Designing a minibinder against interleukin-12 receptor subunit beta-1

A tryptophan in a loop is the most distinctive residue of our site, which lies on a fibronectin type-III domain of human interleukin-12 receptor subunit beta-1. A leucine follows it in the chain, and the site also takes in a short helix and the domain's amino terminus.

Here is the target: TPHHVSVKNHSLDSVSVDWAPSLLSTCPGVLKEYVVRCRDEDSKQVSEHPVQPTETQVTLSGLRAGVAYTVQVRADTAWLRGVWSQPQRFSIEVQ

And here is our starting binder, 94 residues long: SNPNAPPKGGVLTPEQAEALMDELIEIILNNLDEMTPAEALTAFEEIAIPMIMSLLKQIKDPKLRAKQDKMNRRHARKGKKKLKKLIAEIEAAQ

Folding the sequences together gives this model.
Amino acid sequence: TPHHVSVKNHSLDSVSVDWAPSLLSTCPGVLKEYVVRCRDEDSKQVSEHPVQPTETQVTLSGLRAGVAYTVQVRADTAWLRGVWSQPQRFSIEVQ
Amino acid sequence: SNPNAPPKGGVLTPEQAEALMDELIEIILNNLDEMTPAEALTAFEEIAIPMIMSLLKQIKDPKLRAKQDKMNRRHARKGKKKLKKLIAEIEAAQ
């Protein structure tokens, strides 16, 4: 399970999400991918973003300032889906 | 020793080996609604083998590799017993 999920501003409508690597990353060929899930807490719309197993960062774009979002990361094997990280809430500051 | 610290070149402490097998247990329990208890235990074994092999491939010294292999397999056996016990506890609570 990915840990230390962190969100940083990237632009007016985007954020950078990063996380500590899963222990599965120490086993080449076992970690298939990460999945980043972002929920818009106003609309309840959910997006999922697959990420290569060698990466621990993704940029989420098309976000709205002043809206609360929740982001989680999951590490999937080729055989089974992993466990979602603890949710991390964020919003982009309104200028 | 921090069990969540990344291992160096495939070499694990006993605590790291345990943490890795606990991660596999967590994944299997997360998928338990899609498999029988027997299927879950088989899946544990079938995934643990490639995990162990991927670590061992990173160790060049054959003596160290054999030592690490023994330890990793010991923790895989312990992890399987732990998973079996956890599945039994879940069934008893239903």

Every structure and outcome we discuss comes from computational prediction, and none from an experiment.

The binder's first helix runs past target Thr1, Leu23 and Leu24 and the loop from Leu80 to Val83. Its second helix faces target Thr26 to Val30, along with that tryptophan, Trp79. I will always mark target residues as such; the rest are the binder's. Each trial is compared with the baseline, the best design so far.

Trial 1. With p.Met35Ala/p.Leu55Phe, the modelled interface deteriorates sharply. In the baseline, loop residue Met35 rests on target Leu80, and Leu55, in the second helix, on target Thr26 and Cys27. The variant cannot be placed reliably, so we cannot tell whether trimming one side chain or enlarging the other does the damage.

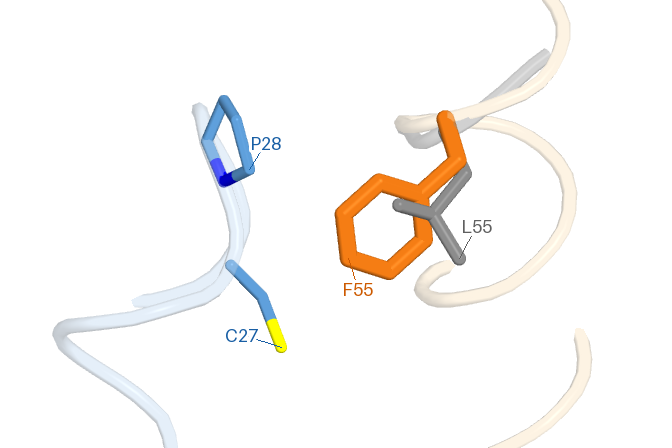
Here is p.Leu55Phe near target Cys27 and Pro28, with the old binder laid onto the new pose, the old side chain gray, the new one orange and target residues blue. The close-ups each come from a single predicted structure, whose polar contacts are dashed; the description keeps to bonds found in a majority of the models.

Trial 2. The p.Ala19Glu/p.Met51Ile variant is a poorer predicted binder. Glu19, in the first helix, gains a hydrogen bond to target His3. Ile51, in the second, keeps methionine's contacts with target Cys27 and Val30 and adds Trp79. However, Pro50 loses target Trp79 and Ile47 loses target Leu80, so disturbed packing nearby may outweigh the additions.

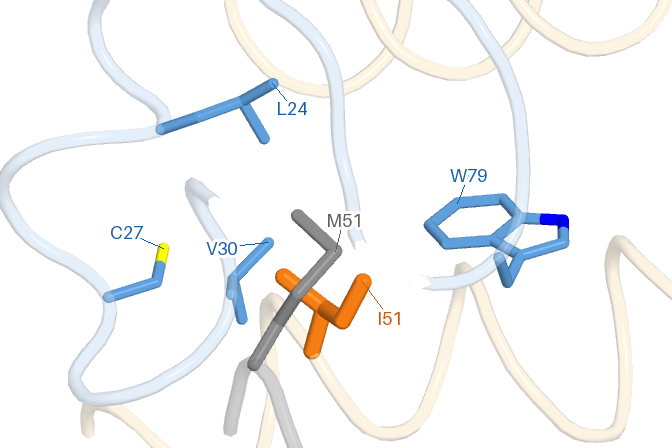
We see p.Met51Ile among target Leu24, Cys27, Val30 and Trp79.

Trial 3. For p.Glu26Gln/p.Asn31Lys, the predicted effect is strongly negative. These first-helix positions start with hydrogen bonds, Glu26 to target Thr1 and Asn31 to the backbone of target Arg81. Lysine might be unwelcome near that positive arginine, but there is no trustworthy pose to check.

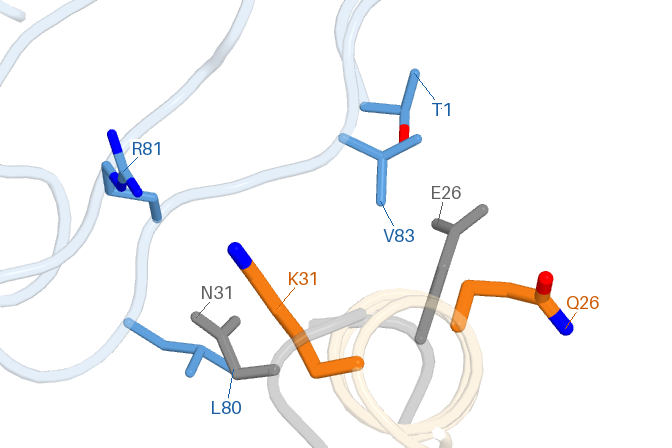
This is p.Glu26Gln/p.Asn31Lys with target Thr1, Leu80, Arg81 and Val83.

Trial 4. The pair p.Met35Glu/p.Leu55Ile brings a large predicted loss. Glu35 only grazes target Leu80, where methionine packed, and Ile55 keeps target Cys27 but loses Thr26. Met51 and Ser54 also come away from target Cys27. Thinner hydrophobic packing is a plausible cause, though we cannot divide the blame.

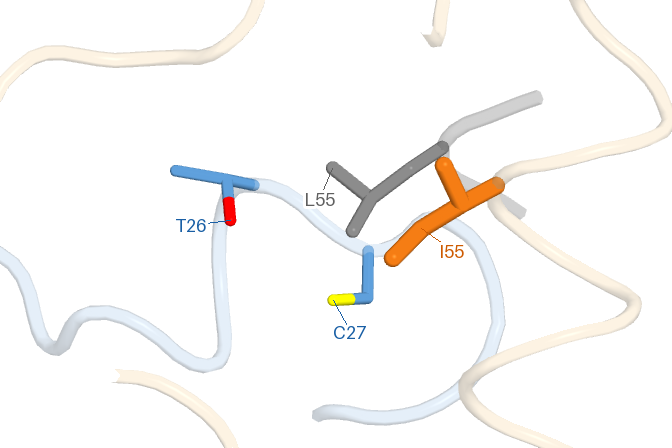
Target Thr26 and Cys27 appear beside p.Leu55Ile.

Trial 5. Introducing p.Ala19Tyr/p.Ile47Val is predicted to weaken binding greatly. Ala19 scarcely reaches target Leu23, while Ile47, in the second helix, lies against target Trp79 and Leu80. Valine may cover that hydrophobic pair less well, but the variant's placement is too uncertain to say.

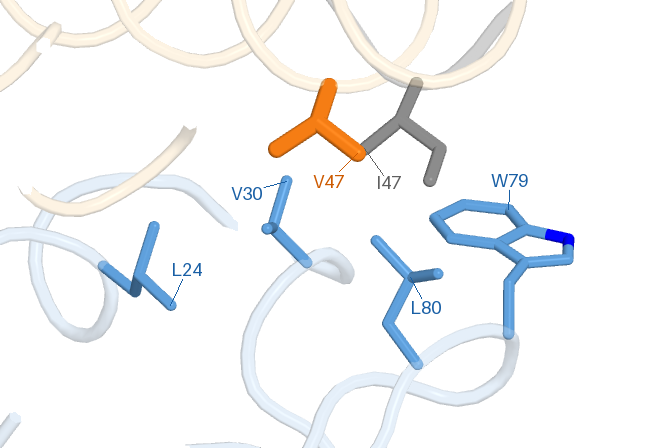
Here p.Ile47Val is drawn with target Leu24, Val30, Trp79 and Leu80.

Trial 6. With p.Glu34Tyr/p.Ser54Val, we get a far poorer predicted binder. Glu34, in the first helix, forms a salt bridge with target Arg81 that tyrosine cannot reproduce. Ser54, in the second, sits against target Cys27 and Pro28, where a branched side chain might crowd. No dependable pose emerges to test either idea.

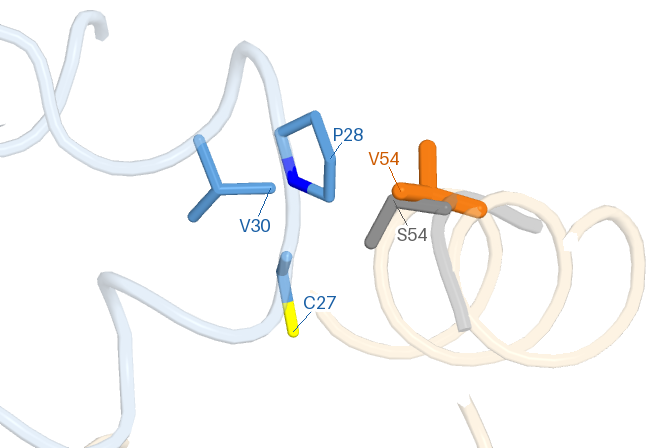
We see p.Ser54Val alongside target Cys27, Pro28 and Val30.

Trial 7. The predicted effect of p.Pro7Ala/p.Asp69Glu is essentially neutral. Alanine touches target Thr26 from the binder's early loop, just as proline does, and position 69, in the third helix, has no lasting target contact with either side chain. The starting design remains our baseline.

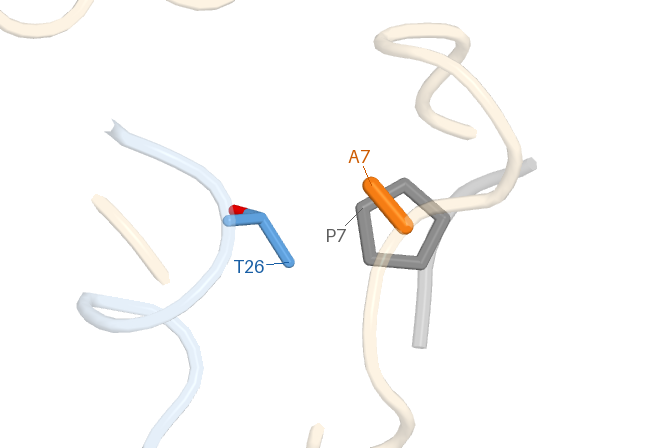
This is p.Pro7Ala beside target Thr26.

Trial 8. After p.Asn30Leu/p.Ile47Val, the modelled interface deteriorates severely. Leu30, in the first helix, still meets target Val83 but cannot make asparagine's hydrogen bond to the backbone of target Gly82. The shorter Val47 retains target Trp79 and loses Leu80. Either loss could contribute.

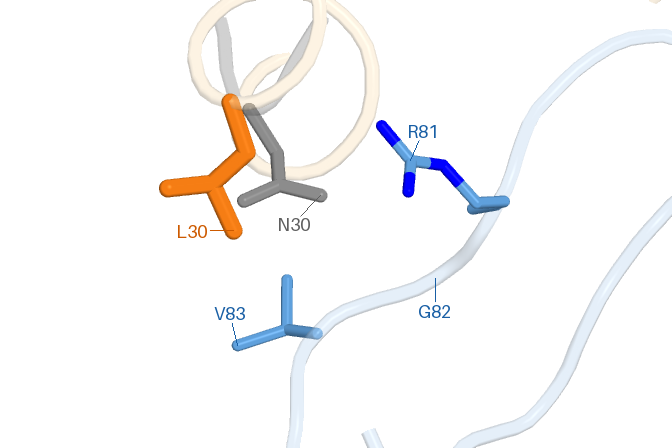
Target Arg81, Gly82 and Val83 accompany p.Asn30Leu.

Trial 9. The combination p.Pro7Ala/p.Leu20Tyr is predicted to strengthen binding and becomes the baseline. In the first helix, Tyr20 preserves leucine's packing against target Leu23 and Cys27 and adds hydrogen bonds to target Thr26 and the Leu23 backbone. Ala7 now has no persistent contact. A ring tipped with a hydroxyl seems suited to this partly polar patch, although the trial does not isolate it.

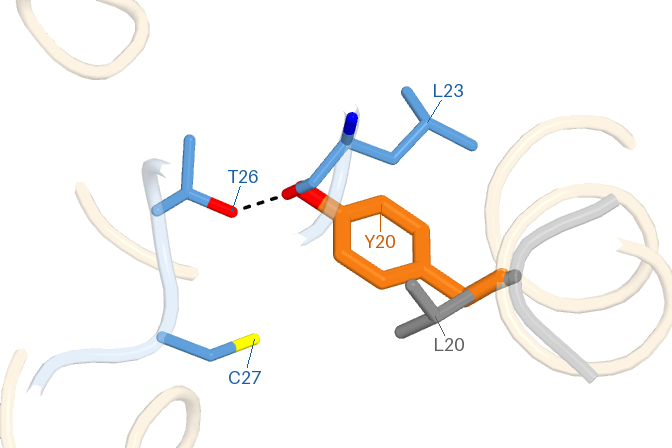
Here is p.Leu20Tyr with target Leu23, Thr26 and Cys27.

Trial 10. From p.Glu23Gln/p.Asn30Tyr comes a slight predicted loss. Gln23, in the first helix, behaves like glutamate, bonding to the backbone of target Thr1 and touching target Leu24. Tyr30 lies against target Gly82 and Val83 but gives up asparagine's hydrogen bonds to the target backbone at Arg81 and Gly82, which may explain the cost.

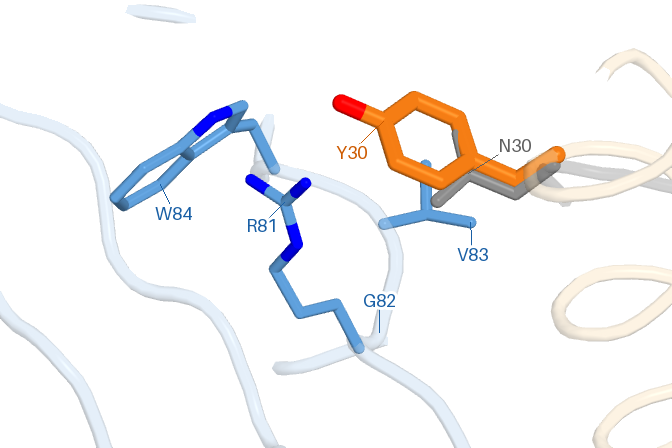
We see p.Asn30Tyr near target Arg81, Gly82, Val83 and Trp84.

Trial 11. With p.Glu26Gln/p.Asn31Asp, predicted binding is about unchanged, and the baseline stays. Gln26 drops the hydrogen bond to target Thr1; Asp31 drops the one to the target Arg81 backbone but still leans on target Leu80. Those bonds appear dispensable here, which casts suspicion on the lysine in trial 3, though the baselines differ.

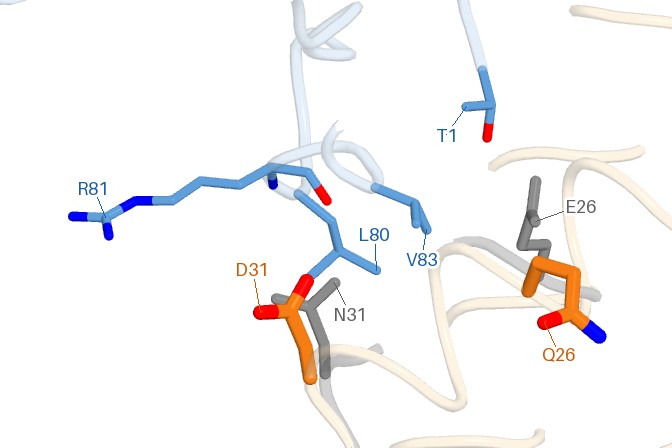
This view shows p.Glu26Gln/p.Asn31Asp with target Thr1, Leu80, Arg81 and Val83.

Trial 12. The replacements p.Glu26Leu/p.Pro50Phe give a slight predicted gain, and both are carried forward. Leu26 loses the bond to target Thr1 and only brushes target Val83. In the second helix, Phe50 extends proline's contact with target Trp79 to Gly29 and Val30, while Met51 picks up target Leu24 and Val30. Broader hydrophobic coverage may account for the small benefit.

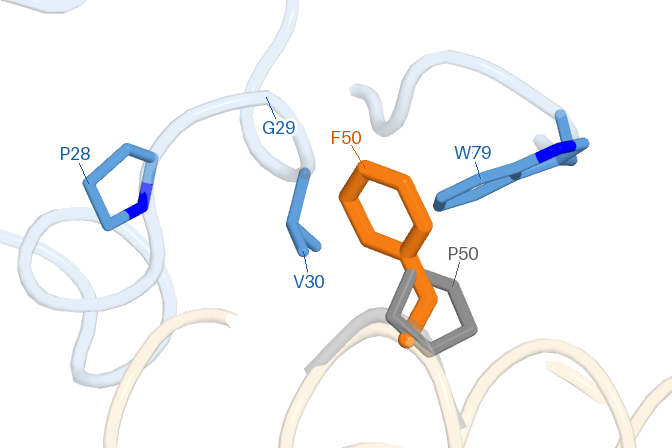
Target Pro28, Gly29, Val30 and Trp79 are drawn around p.Pro50Phe.

Trial 13. For p.Asn31Trp/p.Gln58Phe, the predicted effect is negative. Trp31 keeps asparagine's contacts and adds packing against target Arg81. Phe58, in the second helix, trades glutamine's hydrogen bond to the target Thr26 backbone for contact with target Pro28, and Asn30 loses its bond to target Gly82. The added packing apparently fails to repay those polar losses.

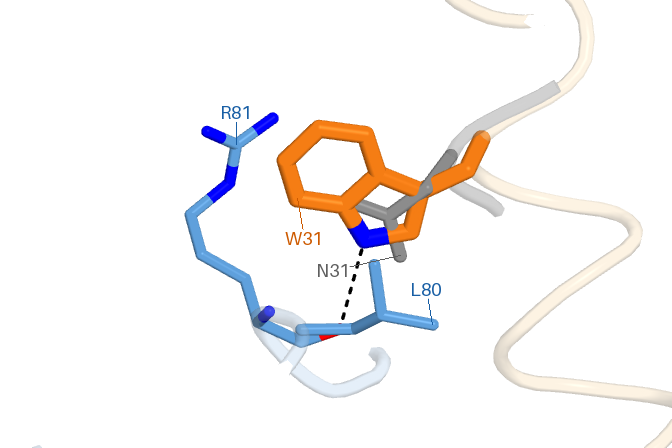
Here is p.Asn31Trp beside target Leu80 and Arg81.

Trial 14. On its own, p.Met51Tyr makes a far poorer predicted binder. Met51 nestles among target Leu24, Cys27 and Val30. A rigid ring with a polar tip probably fits that space less well than flexible methionine, though we have no reliable pose to confirm it.

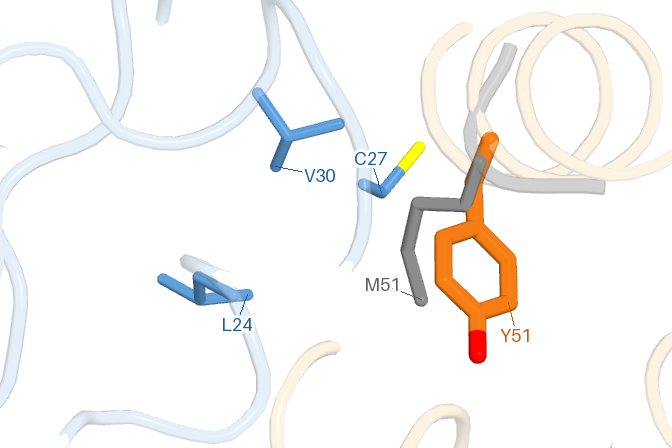
We see p.Met51Tyr with target Leu24, Cys27 and Val30.

Trial 15. The double reversion p.Tyr20Leu/p.Phe50Pro leaves predicted binding about the same. Leu20 lacks tyrosine's hydrogen bonds, and Pro50 touches only target Trp79. New contacts might compensate, including Ala7 with target Thr26 and Ile27 with target Leu24, but they do not clearly explain the tie. The baseline keeps both aromatics, yet we should hesitate to credit them with the earlier gains.

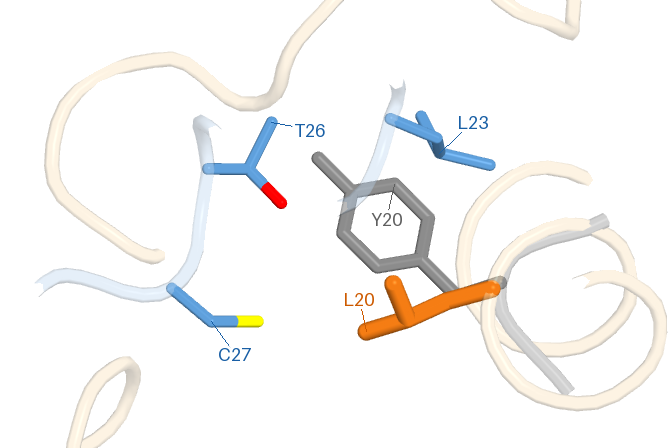
This is p.Tyr20Leu near target Leu23, Thr26 and Cys27.

Trial 16. The pair p.Met51Leu/p.Ser54Ile is predicted to weaken binding substantially. Both positions keep their target partners: Leu24, Cys27 and Val30 for the first, Cys27 and Pro28 for the second. Elsewhere, Tyr20 loses its bond to the target Leu23 backbone, Phe50 loses target Gly29, and Leu55 loses target Thr26. Perhaps the branched side chains shift the surrounding fit.

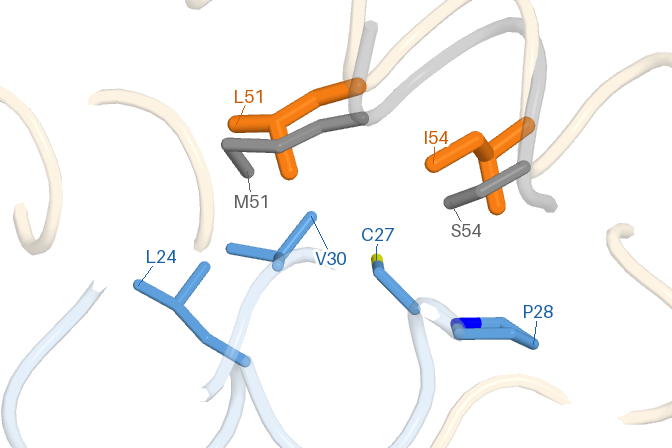
Target Leu24, Cys27, Pro28 and Val30 appear with p.Met51Leu/p.Ser54Ile.

Trial 17. With p.Pro6Leu, the modelled interface improves, and we keep the replacement. In the early loop, Pro6 only skims target Leu23 and Thr26; leucine settles against both and reaches target Pro21. The gain belongs to this single change, probably through its longer hydrophobic reach.

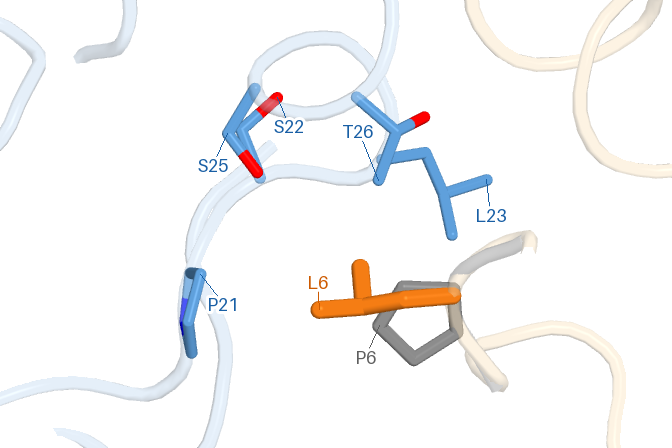
Here is p.Pro6Leu with target Pro21, Ser22, Leu23, Ser25 and Thr26.

Our best design overall carries p.Pro6Leu/p.Pro7Ala/p.Leu20Tyr/p.Glu26Leu/p.Pro50Phe. It is a far better predicted binder than the start, with a confidently modelled interface.

Its sequence is: SNPNALAKGGVLTPEQAEAYMDELILIILNNLDEMTPAEALTAFEEIAIFMIMSLLKQIKDPKLRAKQDKMNRRHARKGKKKLKKLIAEIEAAQ

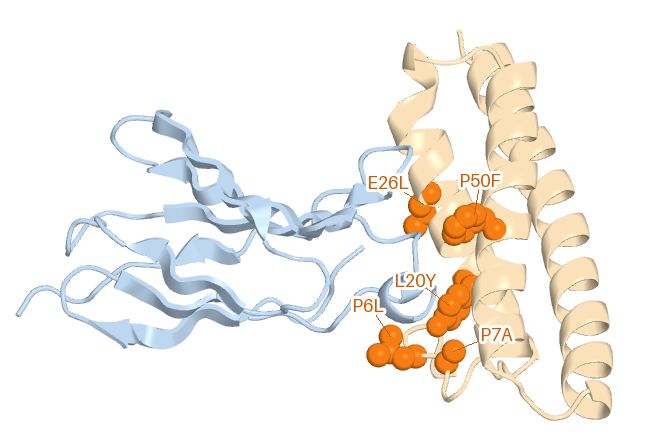
The whole final complex shows the target in pale blue, the binder in pale orange, and side chains that differ from the start as orange spheres.

So what does this target want? The predictions favor a hydrophobic core, with Ile27 on target Leu80, Ile47 on target Trp79, Met51 among target Leu24, Cys27 and Val30, and small Ser54 and Leu55 beside target Cys27. At the edge, they favor leucine at position 6. Tyr20 and Phe50 fit well, although leucine and proline together do about as well. Around this core, the polar side chains of Glu23, Asn30, Asn31 and Gln58 bond to the target's backbone, with some apparent latitude at 23 and 31.

The clearest thing to avoid is tyrosine at 51. With less certainty, because these replacements come in pairs, the predictions also disfavor branched side chains at 51 and 54, shortening Ile47, lysine at 31, replacing Met35 or Leu55, and trading the backbone hydrogen bonds of Asn30 or Gln58 for hydrophobic bulk.